# Antibody swaps against a MerR-like DNA binding protein

The target is a MerR-like DNA binding protein from Flavobacteriaceae: MKSTEYITVTQLCTQYKVTSQWFHKLHDTGLIHITTVEEQPCVSLQAIHQVDKIMRLHQELHVNAEGIDIILNLLEKIDTLQLEMNSLKSRLNIYDTEQ

The starting Fv, with heavy (HC) and light (LC) chains each numbered sequentially: VH: EVQLVQSGAEVKKPGSSVKVSCKASGYIFRLYYISWVRQAPGQGLEWMGEIDPDDSFTYYAQKFQGRVTITADESTSTAYMELSSLRSEDTAVYYCARGGWWRPFTLLYWGQGTLVTVSS VL: NFMLTQPHSVSESPGKTVTISCTRSSGSISDYSVQWYQQRPGSAPTTVIYRNNKRPSGVPDRFSGSIDSSSNSASLTISGLKTEDEADYYCQSGDDAEWVMVFGGGTKLTVL

Predicted starting complex, target first:
């Protein structure tokens, strides 16, 4: 199968100087997907933009894997609050504009 | 409040181009992907592509590669989708949608839609 | 690319429960999150389930989502059906091997 190109997690760890646990954490949180190609854990080259964004956060701002998890949790709470605000606004607008 | 407000309906001739805008408000624009999804009359939803507004990196569905251009302007918090070489089968409602934080493939907020009609 | 297959239509009486299936043709359903969208005629879609089983604020708790690895499918379950639930429902998932987002064909829910 040659339609999708991959890079191994080992190569990513060498390039970014992190352990494989880092990339498995990103997989577990849904930020990247690790798949097995020829018995090695790999990431699609199509996802490298996403990997690079996350690694810049780590390398430039010194955010470790635990910090990424906290950031995701806090932003999900912000999304929840934003959804709640939109829901309240919609109910208010229905009252005002349904006429 | 998070809002995505799109430009108005357009009528276009075959062979021309259309550019639809999507103005975002109520959140930090550069943190979230913007996807474009279309729906032909009586049909289902079809993903066209998306953009990371932080650096304007784009992904395009293979069907639209070469005809679609997605851009973003951080200073106005506006994303754009331009579809060229229009055909009658491009008649559809075009939606922008915002996902969750840096999570691809999750759409939580939708624009109101922009009807593009392609007819001679 | 992969496909997501939904039934074309389902119907059920008010107060009853309906389940709408979404079967993934290749790759594992559990590897990428599944979203569900509700669309009433003439309106934009709205998100009723994201990340397999989470509800946005404002979506009633009678809406629930699940995945089943053994059948490689996702399900949207709506209990206590109301006439206002009559709409088209779309499942959606992704794939970062080719970086694509795919919608199911849609299911028309009729409440009779």
């Amino acid at each position: 199968m040659k339609s999708t190109e991959y890079i191994t997690v080992t190569q990513l760890c060498t390039q970014y100087k992190v352990t494989s646990q880092w990339f498995h954490k990103l997989h577990d949180t849904g930020l990247i997907h690790i798949t097995t190609v020829e018995e090695q854990p790999c990431v699609s080259l199509q996802a490298i933009h996403q990997v690079d964004k996350i690694m810049r956060l780590h390398q430039e701002l010194h955010v470790n894997a635990e910090g990424i998890d906290i950031i995701l949790n806090l932003l999900e709470k912000i999304d929840t609050l934003q959804l709640e605000m939109n829901s309240l606004k919609s109910r208010l607008n229905i009252y005002d504009t349904e006429q | 409040e998070v809002q995505l407000v799109q430009s108005g309906a357009e009528v276009k001739k075959p062979g021309s181009s259309v550019k639809v805008s999507c103005k975002a408000s109520g959140y930090i624009f550069r943190l979230y992907y913007i996807s474009w999804v279309r729906q032909a009359p009586g049909q289902g939803l079809e993903w066209m592509g998306e953009i990371d507004p932080d650096d304007s990196f784009t992904y395009y569905a293979q069907k639209f590669q070469g005809r679609v251009t997605i851009t973003a302007d951080e200073s106005t918090s506006t994303a754009y989708m331009e579809l060229s070489s229009l055909r009658s089968e491009d008649t559809a409602v075009y939606y922008c949608a915002r996902g969750g934080w840096w999570r691809p493939f999750t759409l939580l907020y939708w624009g109101q839609g922009t009807l593009v009609t392609v007819s001679s | 690319n992969f496909m997501l297959t939904q039934p074309h239509s389902v119907s059920e009486s008010p107060g009853k429960t309906v389940t709408i299936s979404c079967t993934r043709s290749s790759g594992s359903i559990s590897d990428y999150s599944v979203q569900w969208y509700q669309q009433r005629p003439g309106s934009a879609p709205t998100t009723v389930i994201y990340r397999n089983n989470k509800r946005p604020s404002g979506v009633p708790d009678r809406f629930s989502g699940s995945i089943d690895s053994s059948s490689n499918s996702a399900s949207l379950t709506i209990s206590g059906l109301k006439t206002e639930d009559e709409a088209d429902y779309y499942c959606q998932s992704g794939d970062d091997a080719e970086w694509v987002m795919v919608f199911g064909g849609g299911t028309k829910l009729t409440v009779l």

All structures and outcomes here are computed predictions, not measurements.

## 1. HC Y109->D

HC Y109, in CDR-H3, lies against target L83 and hydrogen-bonds to its backbone. Carrying aspartate here, the antibody is predicted to bind more strongly, and this becomes the working design.

HC D109 only grazes target N86, so the gain may arise elsewhere: HC D54 now pairs with target K53 and HC Y32 meets target D79, although HC R98 loses its salt bridge.

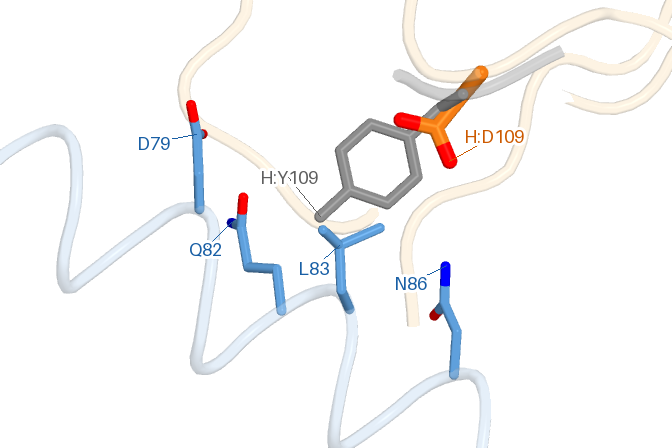
HC Y109->D, old side chain gray and new orange, with target D79, Q82, L83 and N86 in blue. These views use one predicted model apiece and draw its polar contacts as dashes; some don't hold up in repeat predictions, and the text doesn't count them.

## 2. HC D54->P/HC R103->T

HC D54 in CDR-H2 and HC R103 in CDR-H3 form salt bridges with target K53 and E76, respectively. The swaps are predicted to be highly detrimental to binding.

The proline makes no steady contact, and the threonine just brushes target L72. Losing two charge pairs probably explains the drop, though their shares are unknown.

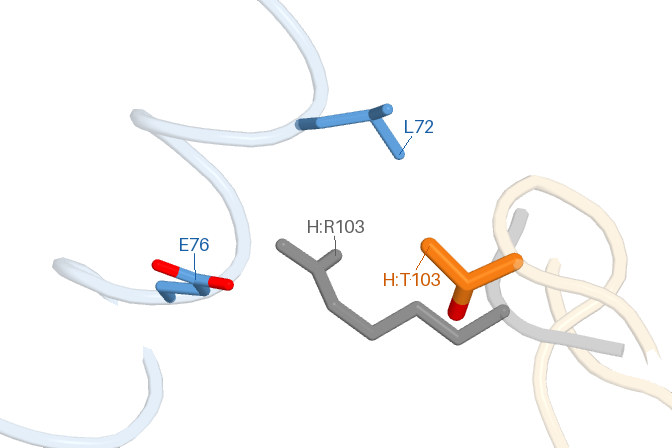
HC R103->T beside target L72 and E76.

## 3. HC L108->R/LC Y32->H

HC L108 in CDR-H3 grazes target D79, while LC Y32 in CDR-L1 rests on target H33. Modelled engagement of the target wanes sharply.

The arginine finds no salt bridge despite nearby acids, and the histidine loses the ring contact. The HC N-terminus also lets go of target Q82, N86 and K89. Any of these could contribute.

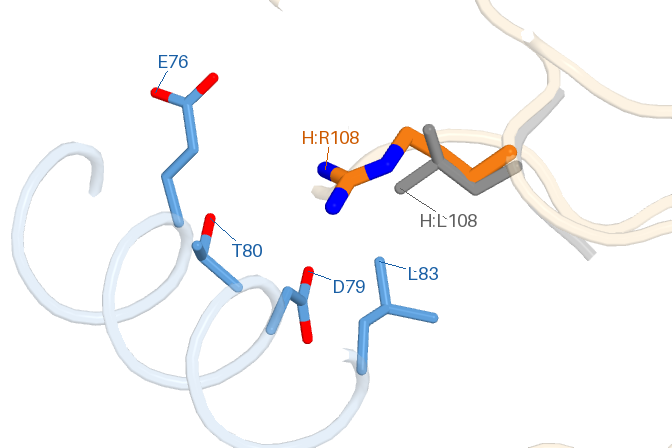
HC L108->R with target E76, D79, T80 and L83.

## 4. HC Y33->D/LC D31->E

HC Y33 in CDR-H1 hydrogen-bonds to target Q50, and LC D31 in CDR-L1 touches target H33. In the prediction, these swaps make the antibody much less sticky.

The pose shifts. LC E31 adds a hydrogen bond to target H33, but HC D33 scarcely reaches the target, suggesting that aspartate is too short to replace tyrosine.

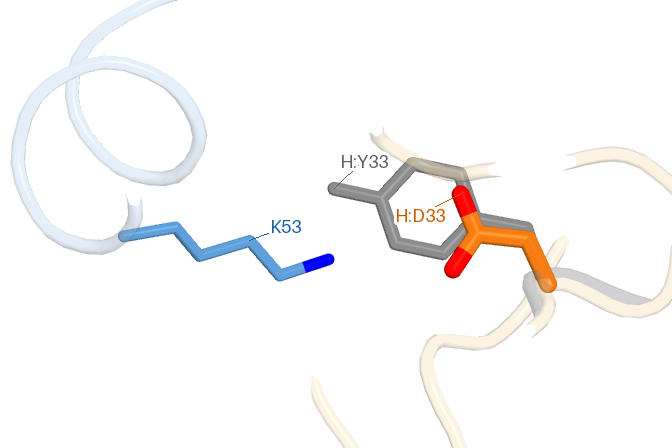
HC Y33->D near target K53, with the old binder laid onto the new pose.

## 5. HC W101->I

HC W101 in CDR-H3 covers target K53, I54 and L57, its backbone bonded to target Q50. Isoleucine is expected to make the antibody a less potent binder.

The pose shifts, moving HC I101 onto target L72, L75 and E76 while HC W102 takes over target Q50 and K53. The smaller side chain probably covers these helices less well.

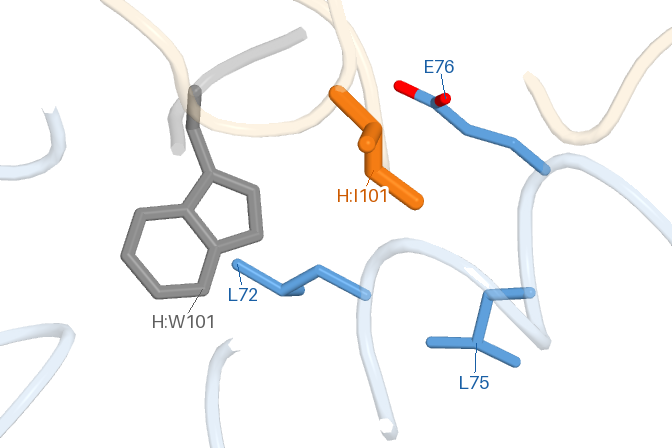
HC W101->I with target L72, L75 and E76, the old binder laid onto the new pose.

## 6. LC A97->P/LC E98->T

In CDR-L3, the backbone of LC A97 hydrogen-bonds to target S44, and LC E98 skims target T4 and Q46. Predicted affinity falls steeply.

Both new residues make only glancing contact, and the hydrogen bond disappears. Proline, rigid and lacking an amide hydrogen, may fit poorly against this target strand, though the threonine could share the blame.

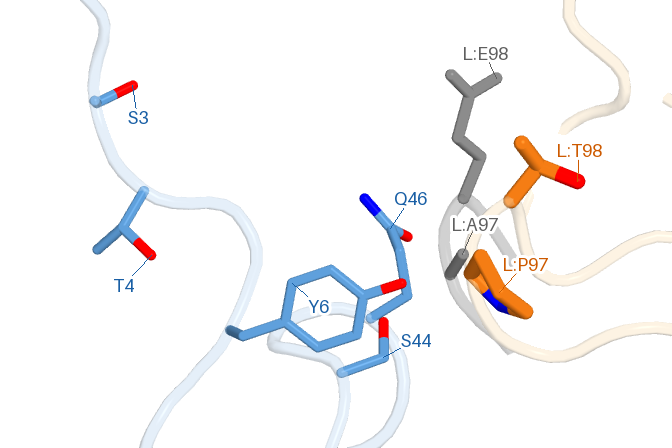
LC A97->P/LC E98->T with target T4, Y6, S44 and Q46.

## 7. HC D55->S/HC L108->V

HC D55 in CDR-H2 pairs with target R56, while HC L108 grazes target D79. With both swaps, the antibody is predicted to bind about as well as the working design, which stays unchanged.

The serine brushes target H49 and the valine has no steady partner. This salt bridge therefore looks dispensable here.

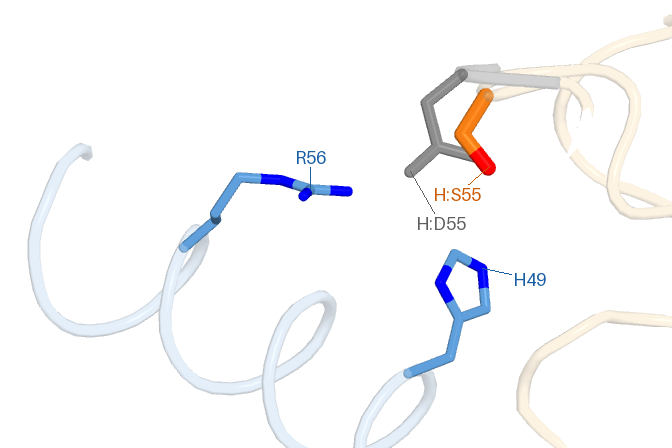
HC D55->S beside target H49 and R56.

## 8. HC D52->W/LC S57->T

HC D52 in CDR-H2 hydrogen-bonds to target H49 and pairs with target K53. LC S57 in CDR-L2 touches target E84. The swaps are expected to harm binding.

The tryptophan spreads over target H49, Q50 and K53, HC Y33 loses its hydrogen bond, and the threonine makes little contact. Bulk seems a poor substitute for this polar network.

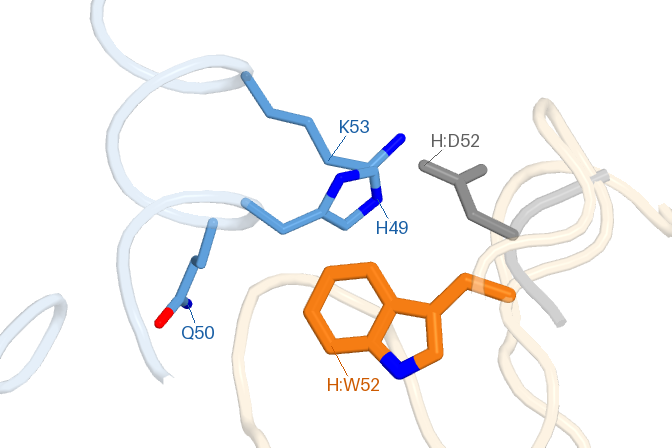
HC D52->W with target H49, Q50 and K53.

## 9. HC W102->L/LC P56->R

HC W102 in CDR-H3 sits on target L72 and L75, and LC P56 in CDR-L2 on target L83. Modelled engagement intensifies, and both swaps enter the working design.

In a shifted pose, HC L102 nestles against target K53, I54 and L57, its backbone bonded to target Q50, while HC W101 covers target I71, L72 and L75. LC R56 gains a salt bridge to target D79. Better nonpolar fit, the new charge pair, or both may outweigh contacts lost at the HC N-terminus.

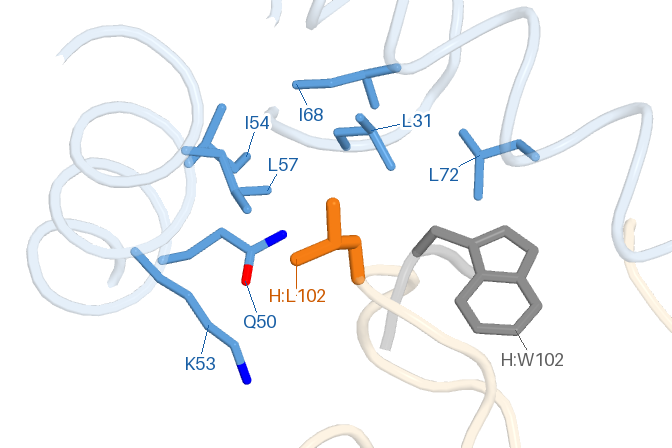
HC W102->L among target L31, Q50, K53, I54, L57 and L72.

## 10. HC D109->Y/LC A97->S

HC D109 now has no steady contact, while LC A97 still bonds to target S44 through its backbone. The swaps are predicted to make a more potent binder, and both are kept.

The restored tyrosine hydrogen-bonds to target D79 and lies against it and target L83, whereas the serine touches only lightly. Tyrosine may suit this pose better than the original one, but its effect cannot be separated from the serine's.

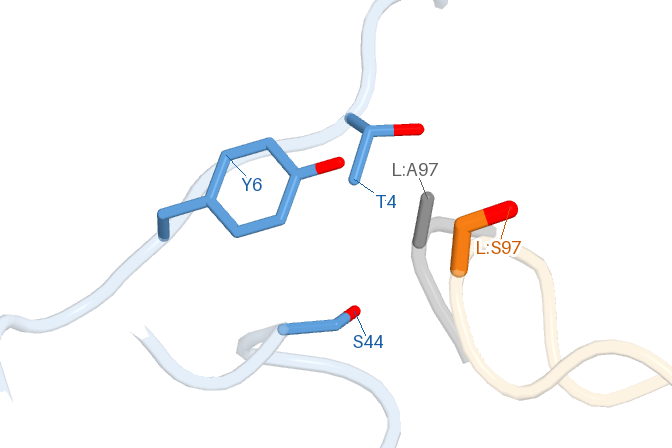
LC A97->S near target T4, Y6 and S44.

## 11. HC F57->N/HC P104->H

HC F57 in CDR-H2 leans on target H49, and HC P104 in CDR-H3 skims target G30, L31 and Q50. Computed affinity goes down.

The asparagine still meets target H49, but the histidine finds no steady partner. Losing an aromatic surface, or proline's restraint on the loop, could be responsible.

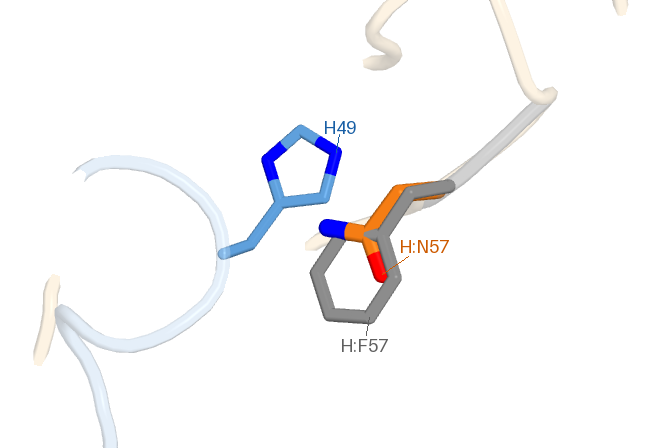
HC F57->N beside target H49.

## 12. HC R30->W/HC D55->L

HC R30 in CDR-H1 hardly reaches target K53, while HC D55 pairs with target R56. Carrying these swaps, the antibody is predicted to bind more weakly than the working design.

The tryptophan stays peripheral, and the leucine trades the salt bridge for contact with target H49. Since serine was tolerated at HC 55 earlier, poorly buried hydrophobic groups may matter more than the lost bridge.

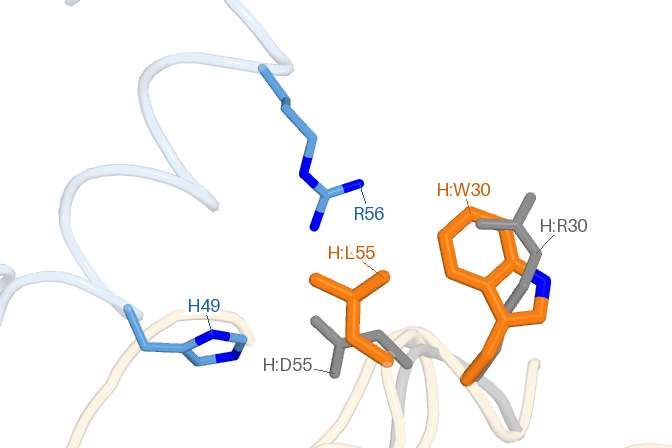
HC R30->W/HC D55->L with target H49 and R56.

## 13. HC L102->W

HC L102 fits against target L31, K53 and I54, with a backbone bond to target Q50. Restoring tryptophan is predicted to be very damaging to binding.

The ring keeps that bond and touches target L31, I54, L57, I68 and L72, but HC Y109 and LC R56 both lose target D79, which pairs with HC R98 instead. This lone swap suggests that bulk here disturbs contacts farther along the interface.

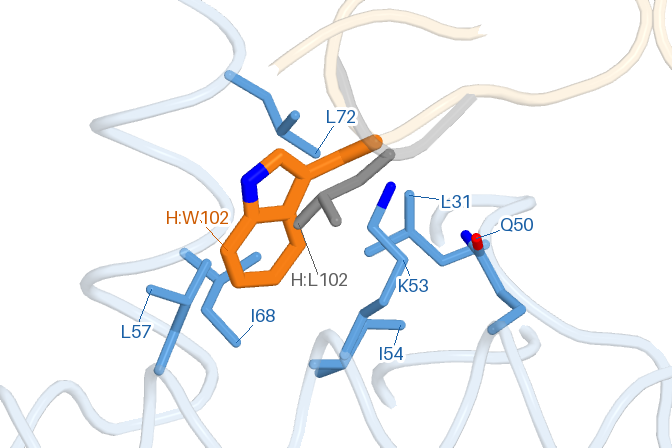
HC L102->W among target L31, Q50, I54, L57, I68 and L72.

## 14. HC D52->E/LC S97->L

HC D52 holds target H49 and K53, while LC S97 skims target T4, Y6, S44 and Q46. Predicted engagement weakens.

The glutamate preserves the hydrogen bond and salt bridge, and the leucine gains packing against target Y6 and a backbone bond to target S44. These contacts do not explain the decline.

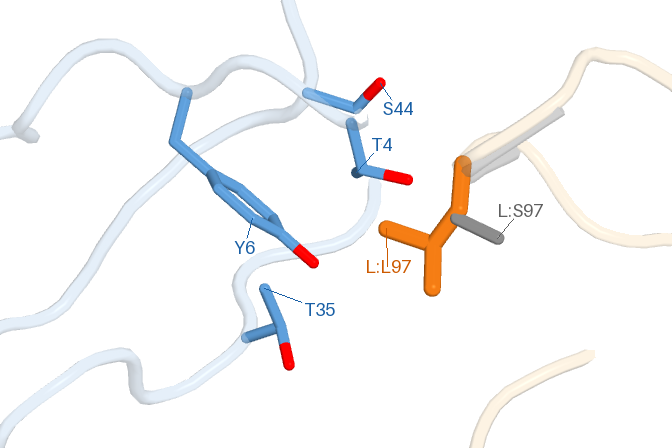
LC S97->L with target T4, Y6, T35 and S44.

## 15. LC W99->L

LC W99 in CDR-L3 spans target Q46, A47 and Q50. Leucine is expected to leave the binder less potent.

It reaches only target Q46, and HC L102 loses its contacts with target L31 and Q50. The broad indole probably both covers this helical turn and helps seat CDR-H3.

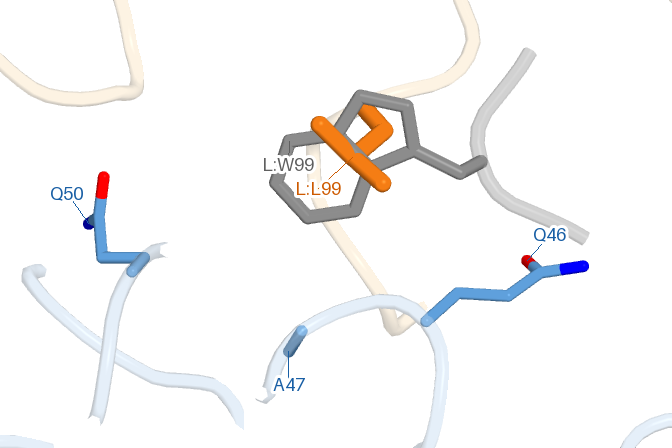
LC W99->L against target Q46, A47 and Q50.

## 16. LC S57->N/LC S97->N

LC S57 rests on target T80 and L83, and LC S97 lightly touches the patch around target S44. Predicted affinity drops.

LC N57 exchanges target L83 for E84, LC N97 adds no contact, and framework residue LC Y50 loses target E76. A less snug fit along that target helix is a plausible cause.

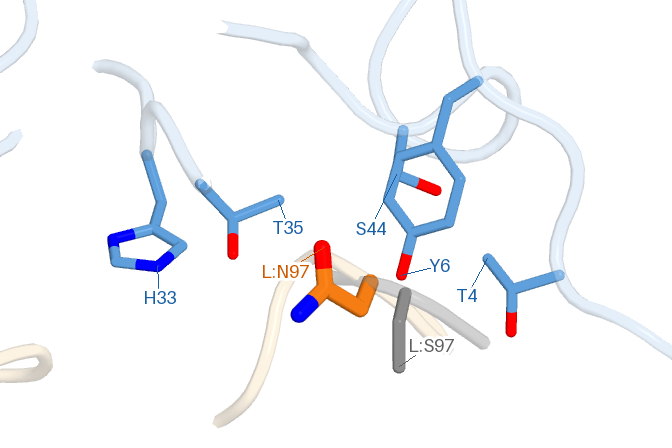
LC S97->N near target T4, Y6, H33, T35 and S44.

## 17. HC F57->T/HC L102->F

HC F57 contacts target H49, and HC L102 contacts target L31, Q50, K53 and I54. With these swaps, the antibody is predicted to be a far weaker binder.

The threonine adds a hydrogen bond to target H49, and the phenylalanine lies on target K53, L57 and L72. Target D79 loses its bonds to HC Y109 and LC R56, echoing variant 13 and suggesting, without isolating it, a cost of aromatic bulk.

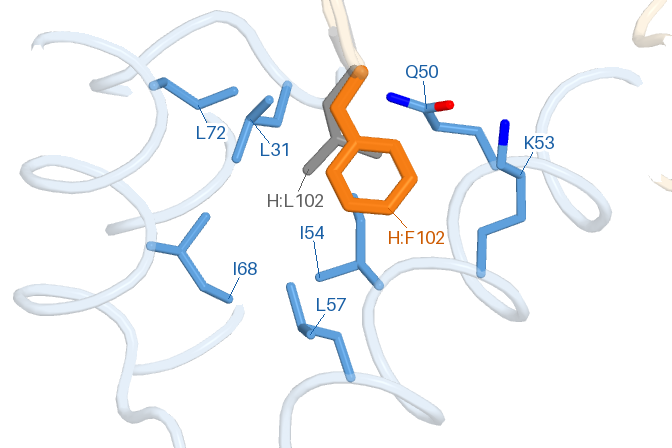
HC L102->F among target L31, Q50, K53, I54, L57 and L72.

## 18. HC L102->W/LC R56->M

HC L102 occupies its patch around target I54, and LC R56 pairs with target D79. The swaps are predicted to be detrimental to binding.

The tryptophan moves to target L72 and L75, and the methionine to target L83, resembling the arrangement before variant 9. That fallback may explain why the loss is milder than with tryptophan alone.

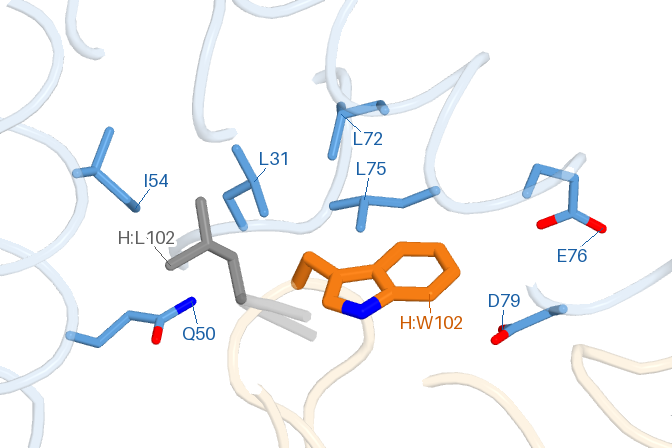
HC L102->W with target L31, Q50, I54, L72, L75 and D79.

## The best design and what the target favors

The best design is variant 10, predicted to bind far better than the start. Its net changes are HC W102->L/LC P56->R/LC A97->S.

Its sequence is: VH: EVQLVQSGAEVKKPGSSVKVSCKASGYIFRLYYISWVRQAPGQGLEWMGEIDPDDSFTYYAQKFQGRVTITADESTSTAYMELSSLRSEDTAVYYCARGGWLRPFTLLYWGQGTLVTVSS VL: NFMLTQPHSVSESPGKTVTISCTRSSGSISDYSVQWYQQRPGSAPTTVIYRNNKRRSGVPDRFSGSIDSSSNSASLTISGLKTEDEADYYCQSGDDSEWVMVFGGGTKLTVL

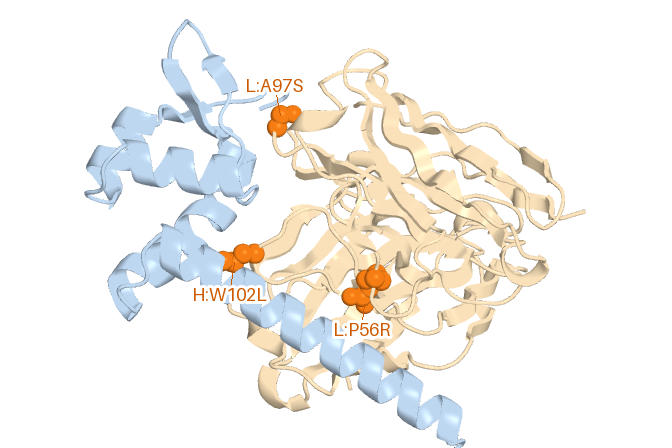
The final complex, target pale blue and binder pale orange, with side chains that differ from the start as orange spheres.

The predictions favor a nonpolar CDR-H3 tip of the right size: tryptophan at HC 101 over target L57, I71, L72 and L75, and leucine at HC 102 against target L31, K53 and I54. They also favor a broad ring at LC 99 across target Q46, A47 and Q50. Single swaps support all three, although HC 101 was tested in an earlier pose.

Around this core, with less direct evidence, they favor complementary polar groups: aspartate at HC 52 for target H49 and K53, tyrosine at HC 109 and arginine at LC 56 for target D79, and LC Y50 and LC R51 for target E76.

They argue against aromatics at HC 102 and against shrinking either tryptophan. Paired swaps also counsel against proline at HC 54 or LC 97, larger residues at HC 52, and giving up HC R103 or the rings of HC Y33, HC F57 and LC Y32.